User: What surface does this minibinder cover on the thiosulfate sulfurtransferase of a Marinimicrobia bacterium?

Target: MSFQDISIKDFKRDLKHKALIIDIRDEESYHRGNISGSVNYNSEDIIKLIEESVKKEQRNKNIVICCYHGNSSRKVASFLSENGFNNIYSLIGGFSAWQNS

Starting binder: QTSYELTKELLALRAQGKGKNSPELREFKQATKELFKAIWKGDSPESLAPRREAAGSEEDVAAMLEADWREFLEASPDYGAALERAVEALRRE

Predicted starting complex, target first:
């Protein structure tokens, strides 16, 4: 199963109000500016997310992954979709696009 | 069997105390580290800006990003195979 790319416009309309928004940027960049309501995850946090999903069977949670330009978020989204998450999205253009929208 | 089902089984086997000296579990942990290295390779906001300037064109940037994506995809089968081997080994304990 694969992830979906999502535009800023569609993210705002359909997902921002209800999805888990995961920002995978470095901690310093995240603290300088981020999408309101997002949480900052490193690789250990991604592993914990998978383990918790397995234990609680939360496969249909809406999750949007944000990086700086939309490249690494696609890799994380792909990894999560292979590990049982059915509603994974990668934010097109990342935080950079979010700032300019 | 999917990666989700195998991960679920691995966690259950580990909860039973299995895999304490398993070379297959060590290999899986290493494959996981290699996959995450590929996921986060050169991918911070600050690291992309210098690479874009060094590339000299948008076409060169696109090729560089495609190579990064391909490297990630090449590491993913190793992760999956290592997970399968770890689960199979722990089942036999």
């Amino acid at each position: 199963m694969s992830f979906q790319d999502i535009s800023i416009k569609d993210f705002k309309r359909d997902l921002k109000h209800k999805a888990l928004i995961i920002d995978i940027r470095d901690e310093e960049s995240y603290h300088r500016g981020n999408i309101s309501g997002s949480v900052n995850y490193n690789s250990e946090d991604i592993i914990k997310l998978i383990e918790e999903s397995v234990k609680k069977e939360q496969r249909n949670k809406n999750i949007v992954i944000c990086c700086y330009h939309g490249n690494s978020s696609r890799k994380v989204a792909s990894f999560l979709s292979e590990n049982g998450f059915n509603n994974i999205y990668s934010l097109i253009g990342g935080f950079s696009a979010w700032q300019n929208s | 069997q999917t990666s989700y089902e195998l991960t679920k089984e691995l966690l259950a086997l580990r909860a039973q105390g299995k895999g304490k000296n398993s070379p297959e579990l060590r290999e899986f942990k290493q494959a996981t580290k290699e996959l995450f290295k590929a996921i986060w390779k050169g991918d911070s906001p600050e690291s992309l800006a210098p690479r874009r300037e060094a590339a000299g064109s948008e076409e060169d940037v696109a090729a560089m990003l495609e190579a990064d994506w391909r490297e990630f995809l090449e590491a993913s089968p190793d992760y999956g195979a290592a997970l399968e081997r770890a689960v199979e080994a722990l089942r036999r304990e």

Expert: It covers a mostly helical face, including target I46, I47, V54, K75 and F79, edged by loop residues such as I24, Y68 and H69. Every structure and binding outcome here is predicted, not measured. Each round mutates the best design so far and is compared with it.

User: Is the I39->F/D43->H/F72->E variant a weaker or stronger partner?

Expert: Far weaker, the prediction says, with no reliable placement on the target. Binder I39 in helix 2 and F72 in helix 4 originally lean on target K75, while loop residue D43 hydrogen-bonds to target S72. Crowding or lost nonpolar contact could be responsible.

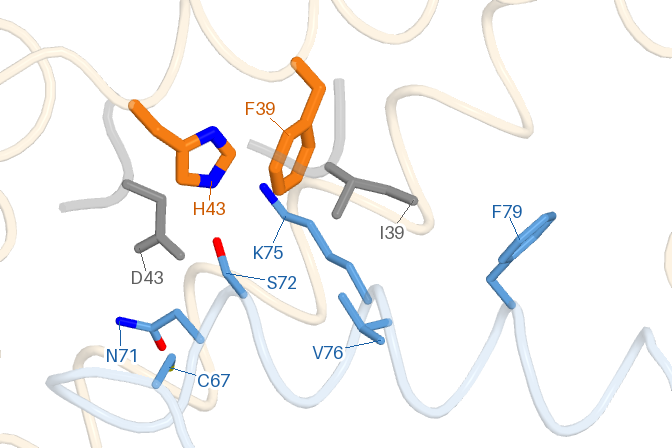
D43->H and I39->F overlaid on the earlier pose near target S72 and K75, with old side chains gray, new ones orange and target residues blue. Each close-up shows one of several predicted models, with close polar atoms joined by dashes; only those that persist from model to model count as bonds in the text.

User: Does L11->F/L35->D/A38->F raise, lower or preserve binding?

Expert: It lowers predicted binding sharply, leaving no trustworthy pose. In the starting binder, L11 meets target E51 and V54, L35 meets target F79, and the A38 backbone bonds to target K75. Aspartate plausibly suits that aromatic neighbor poorly, though its effect is not isolated.

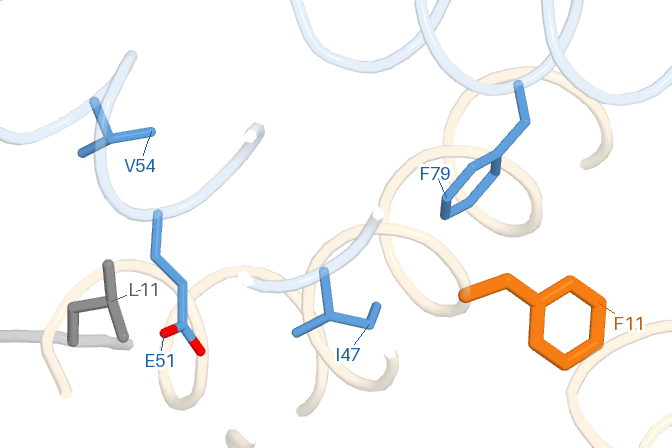
L11->F overlaid on the earlier pose near target E51 and V54.

User: What happens to binding with F36->L/P45->A/D68->W?

Expert: It likely goes down a long way. Binder L36 keeps target I46, I47 and F79 but loses S43, and A45 in helix 3 releases target Y68. Although binder W68 now rests on target K75, the pose shifts and binder Y4 leaves target V54, R59 and N83.

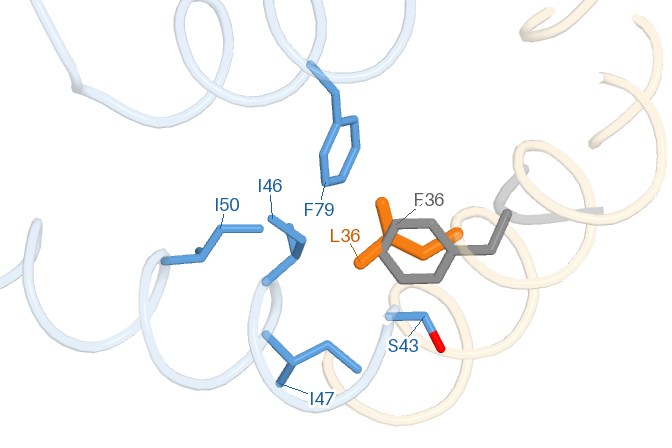
F36->L beside target S43, I46, I47 and F79.

User: And if we go with Y4->V/F36->V/D43->R?

Expert: Predicted binding gets weaker. Binder V4 in helix 1 trades the tyrosine's broad patch for target E82, and R43 swaps target S72 for the I24 backbone. Binder V36 keeps its neighbors, but the pose moves and the salt bridge from binder K8 to target E57 breaks.

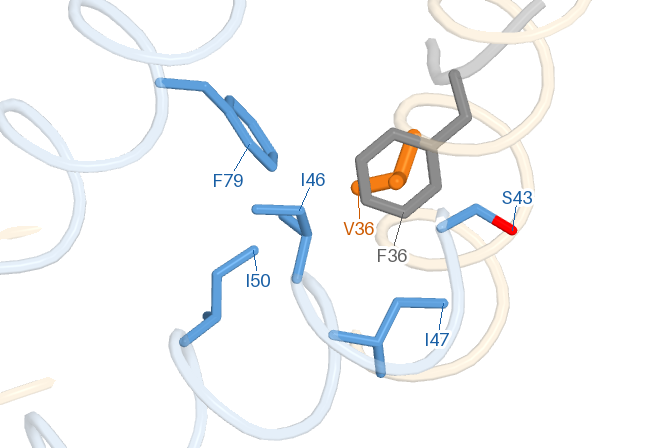
F36->V among target S43, I46, I47 and F79.

User: How does A38->Q/P45->Y/L65->Q change affinity?

Expert: It probably lowers it greatly. Binder Q38 loses the bond to target K75, and Y45 only grazes target N71 instead of resting on Y68. In a shifted pose, binder Q65 leaves target N71 for S2 and F3, apparently without making up the losses.

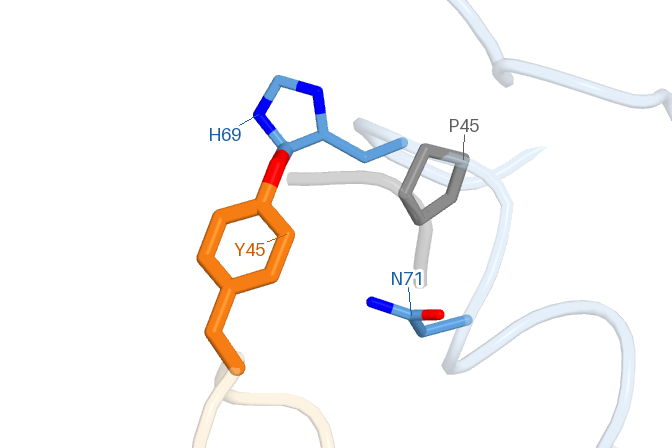
P45->Y near target H69 and N71, with the old binder overlaid on the new pose.

User: Would A38->K/P50->E/L65->I be a gain or a loss?

Expert: A predicted gain, making this the best design so far. The mutated sites hardly explain it: binder K38 keeps the backbone bond to target K75, I65 stays on target N71, and E50 makes no lasting contact. Elsewhere, binder I39 gains target V76 and F79 and the E46 backbone bonds to target H69, while D43 loses its hydrogen bonds to target S72.

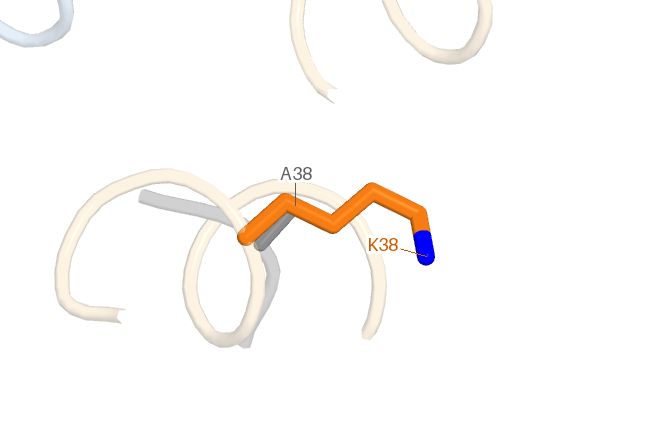
A38->K, with no target residue close enough to draw.

User: Is D43->N/L48->H/F72->Y a weaker or stronger partner?

Expert: Much weaker, in the model. Binder N43 leaves target Y68 for I24, H48 only brushes target H69 where leucine sat firmly, and Y72 loses target K75 and S78 as the pose shifts. Positions 48 and 72 may prefer nonpolar side chains.

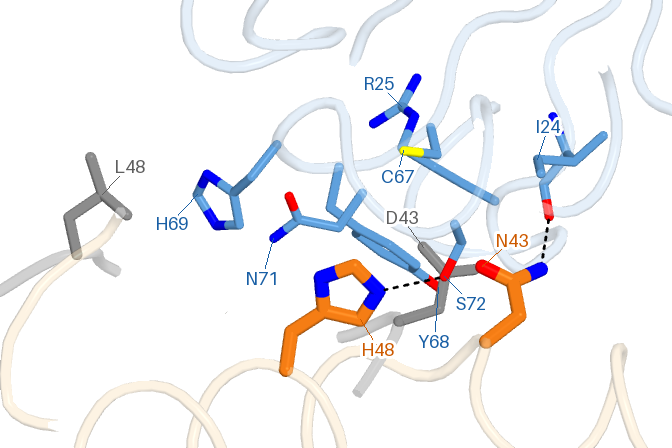
D43->N and L48->H near target I24, Y68, H69 and S72.

User: Does S3->M/L48->M/S76->K raise, lower or preserve binding?

Expert: It raises predicted binding, and these mutations join the best design so far. Binder M3 lies against target E82 and N83, which serine scarcely reached, and M48 keeps target H69. Binder K76, replacing an unengaged serine, forms a salt bridge with target E82 and a hydrogen bond to S78. The backbones of binder Y4 and target E82 also bond. Longer reach and complementary charge plausibly help, though the credit cannot be divided.

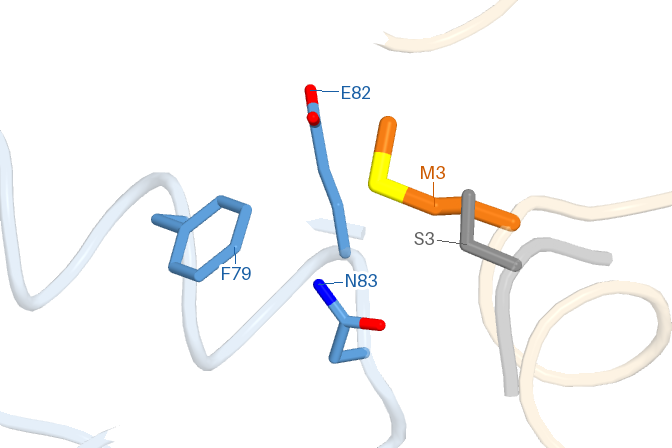
S3->M beside target F79, E82 and N83.

User: What happens with L35->I/K38->H/D43->E?

Expert: Binding likely falls steeply. Binder I35 loses target F79 and H38 loses target K75. Binder E43 hydrogen-bonds to target S72, but the pose shifts and binder M3 leaves target E82 and N83. Shape may matter at 35, since isoleucine is just as greasy as leucine.

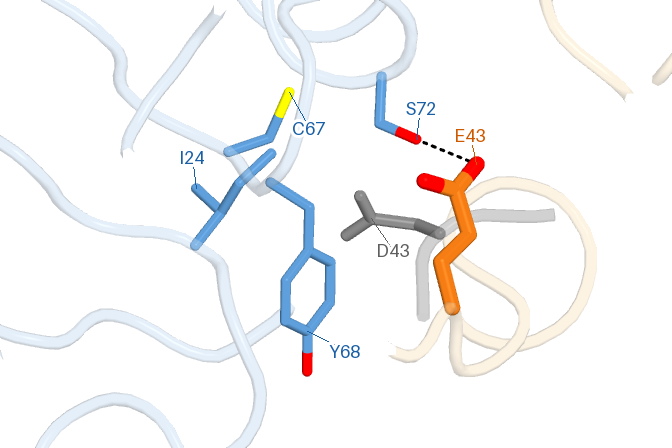
D43->E near target Y68 and S72.

User: What if we go with Y4->N/K38->Y/S44->A?

Expert: Predicted binding is roughly unchanged, so these mutations are not kept. Binder N4 gives up target V54, R59 and G84 but retains the backbone bond to E82, and Y38 retains its own to target K75. Such bonds need no particular side chain. A new one from binder A44 to target H69 may offset the lost packing.

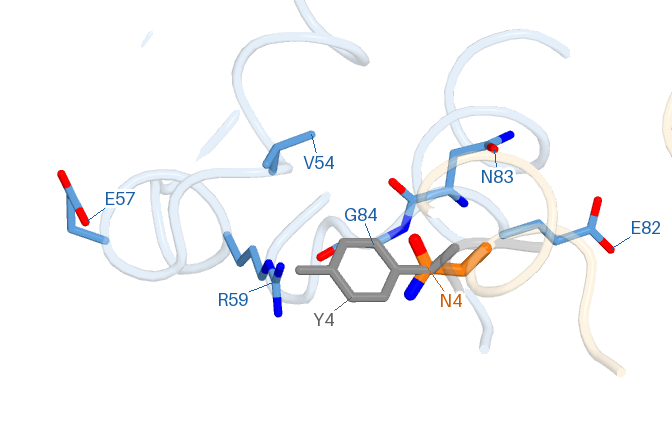
Y4->N near target V54, R59, E82 and N83.

User: How does Y4->T/K41->T/P45->T change affinity?

Expert: It probably lowers it. Binder T4 bonds to the backbone of target E82 and G84 but loses V54 and R59. Binder T41 turns a faint contact with target K75 into a hydrogen bond, while T45 moves from target Y68 to D26. The added polar bonds do not seem to repay what is lost.

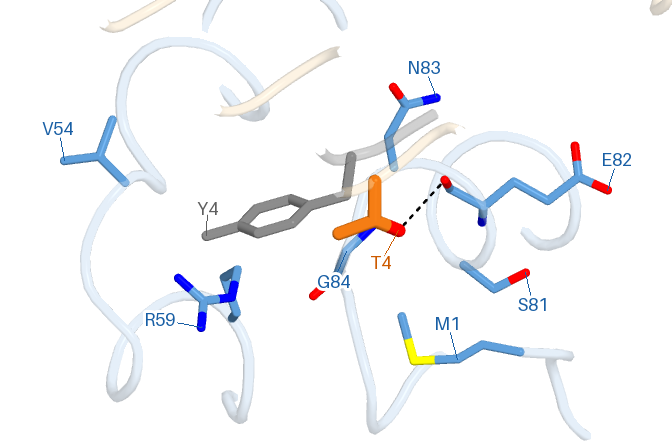
Y4->T near target E82, N83 and G84.

User: Would M3->L/W40->L/M64->A be a gain or a loss?

Expert: A predicted loss. Binder W40 in helix 2 fits against target I24, N42, S43 and V76 and hydrogen-bonds to the I24 backbone, whereas leucine merely skims target S72. Being smaller, with no side-chain donor, it probably cannot fill that role. Binder L3 also drops target N83, and position 64 stays unengaged.

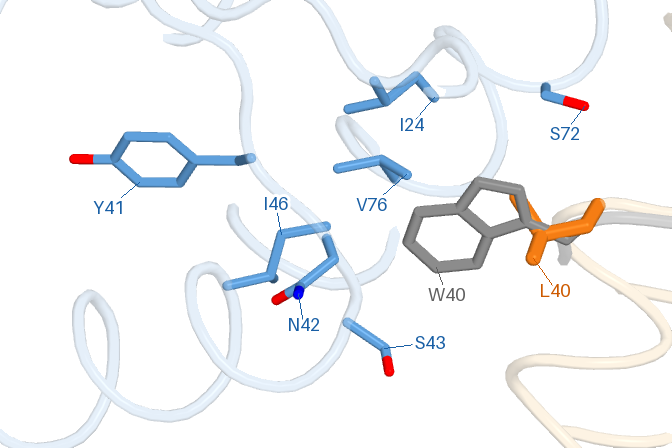
W40->L near target I24, N42, S43 and V76.

User: Is L35->E/P45->V/Y79->E a weaker or stronger partner?

Expert: Far weaker, it appears, and the model cannot settle on a pose. Binder L35 and Y79 both lie against target F79 beforehand, and P45 against target Y68. Putting acids beside that phenyl ring probably costs hydrophobic contact and makes the charges hard to hydrate.

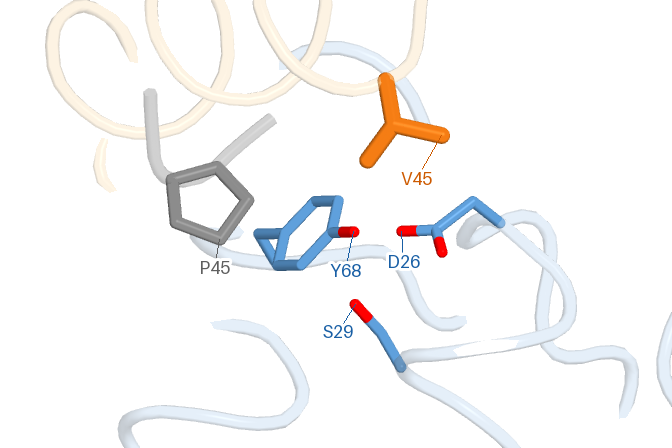
P45->V overlaid on the earlier pose near target D26, S29 and Y68.

User: Does K8->H/L11->F/D43->L raise, lower or preserve binding?

Expert: It lowers the expected binding. Binder H8, shorter than lysine and mostly uncharged, stays on target V54 but loses the salt bridge to E57. Binder F11 keeps target E51 without V54, and L43 has only glancing contact where aspartate sat against target Y68 and S72.

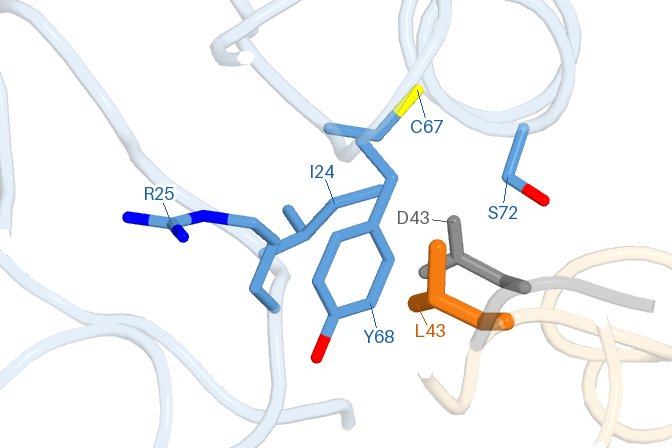
D43->L near target I24, Y68 and S72.

User: What happens with F36->Q/W40->E/P45->I?

Expert: Binding likely drops a great deal. Binder Q36 and E40 hardly reach target S43, and the aromatic contacts with target I24, I47, V76 and F79 vanish. Binder I45 still meets target Y68, which points toward the polar replacements on a largely hydrophobic patch.

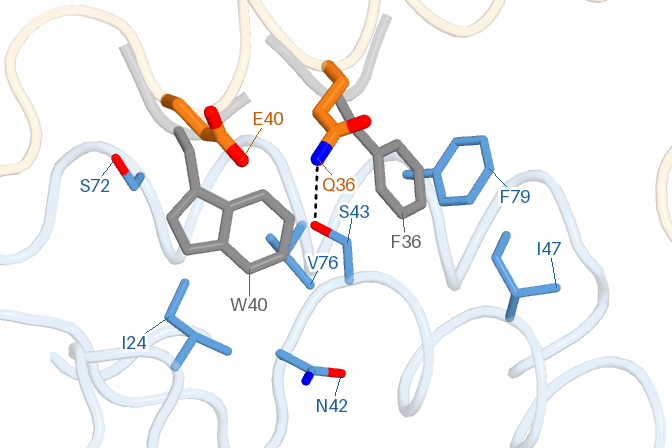
W40->E and F36->Q near target I24, S43, I47 and F79.

User: And if we go with M3->T/D43->V/D68->N?

Expert: Predicted binding gets much weaker. Binder T3 loses target E82 and N83, perhaps for lack of reach, V43 exchanges target Y68 for K75, and N68 loses a marginal touch on target K75. The pose shifts, and binder Y4 loses its backbone bond to target E82.

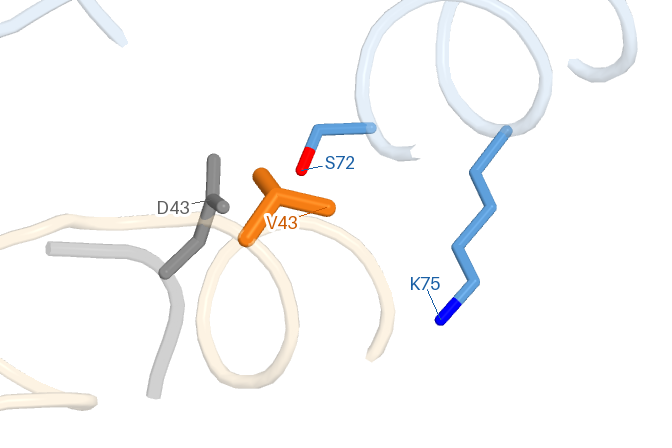
D43->V near target S72 and K75, with the old binder overlaid on the new pose.

User: How does L35->A/W40->L/I65->V change affinity?

Expert: It probably lowers it. Binder A35 no longer reaches target F79, and V65 nearly loses target N71. This time binder L40 nestles against target I24, N42, S43 and I46, but without the tryptophan's hydrogen bond. Smaller side chains seem to loosen the fit.

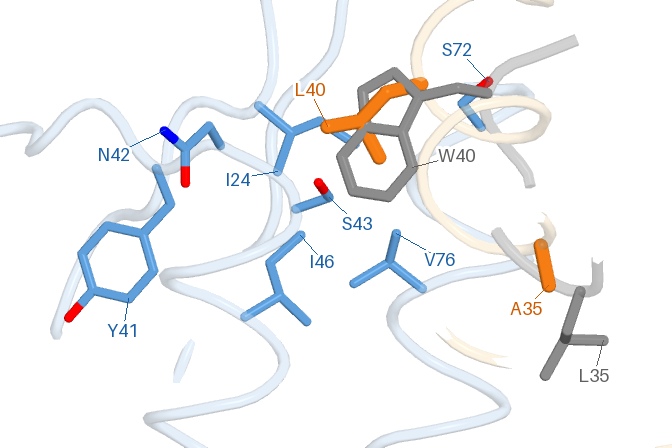
W40->L and L35->A, with target I24, N42, S43 and I46.

User: Which design is best overall?

Expert: The one combining A38->K/P50->E/L65->I with S3->M/L48->M/S76->K. It has a confidently modelled interface and is predicted to bind far better than the start.

Its sequence: QTMYELTKELLALRAQGKGKNSPELREFKQATKELFKKIWKGDSPESMAERREAAGSEEDVAAMIEADWREFLEAKPDYGAALERAVEALRRE

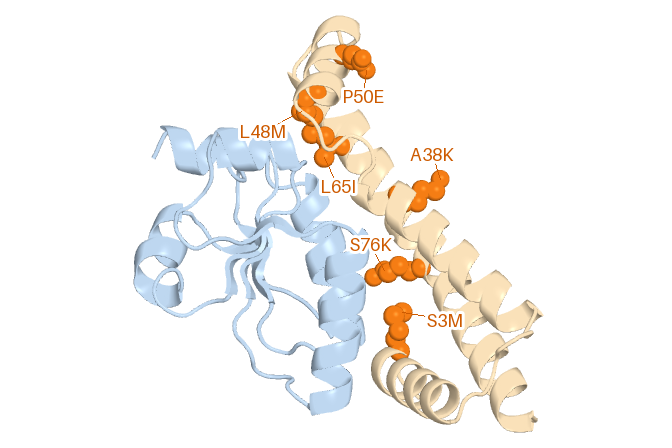
The final complex, with the target pale blue, the binder pale orange and side chains that differ from the start as orange spheres.

User: What does this target want from a binder?

Expert: The predictions favor a hydrophobic center: binder L35, F36 and Y79 around target F79, and W40 bonding to the target I24 backbone. Binder I39, W69 and F72 lie against target K75, with nonpolar P45, M48 and I65 along target Y68, H69 and N71.

At the rim, they favor methionine at binder 3 near target E82 and N83, leucine at 11 on target V54, and lysines at 8 and 76 pairing with target E57 and E82. Binder positions 4 and 38 make backbone bonds and tolerate some replacements.

They disfavor charging or shrinking the center. Every variant that replaces binder L35, F36, W40, D43 or P45 fares worse, although mutations always come in groups, so each position's preference remains an inference.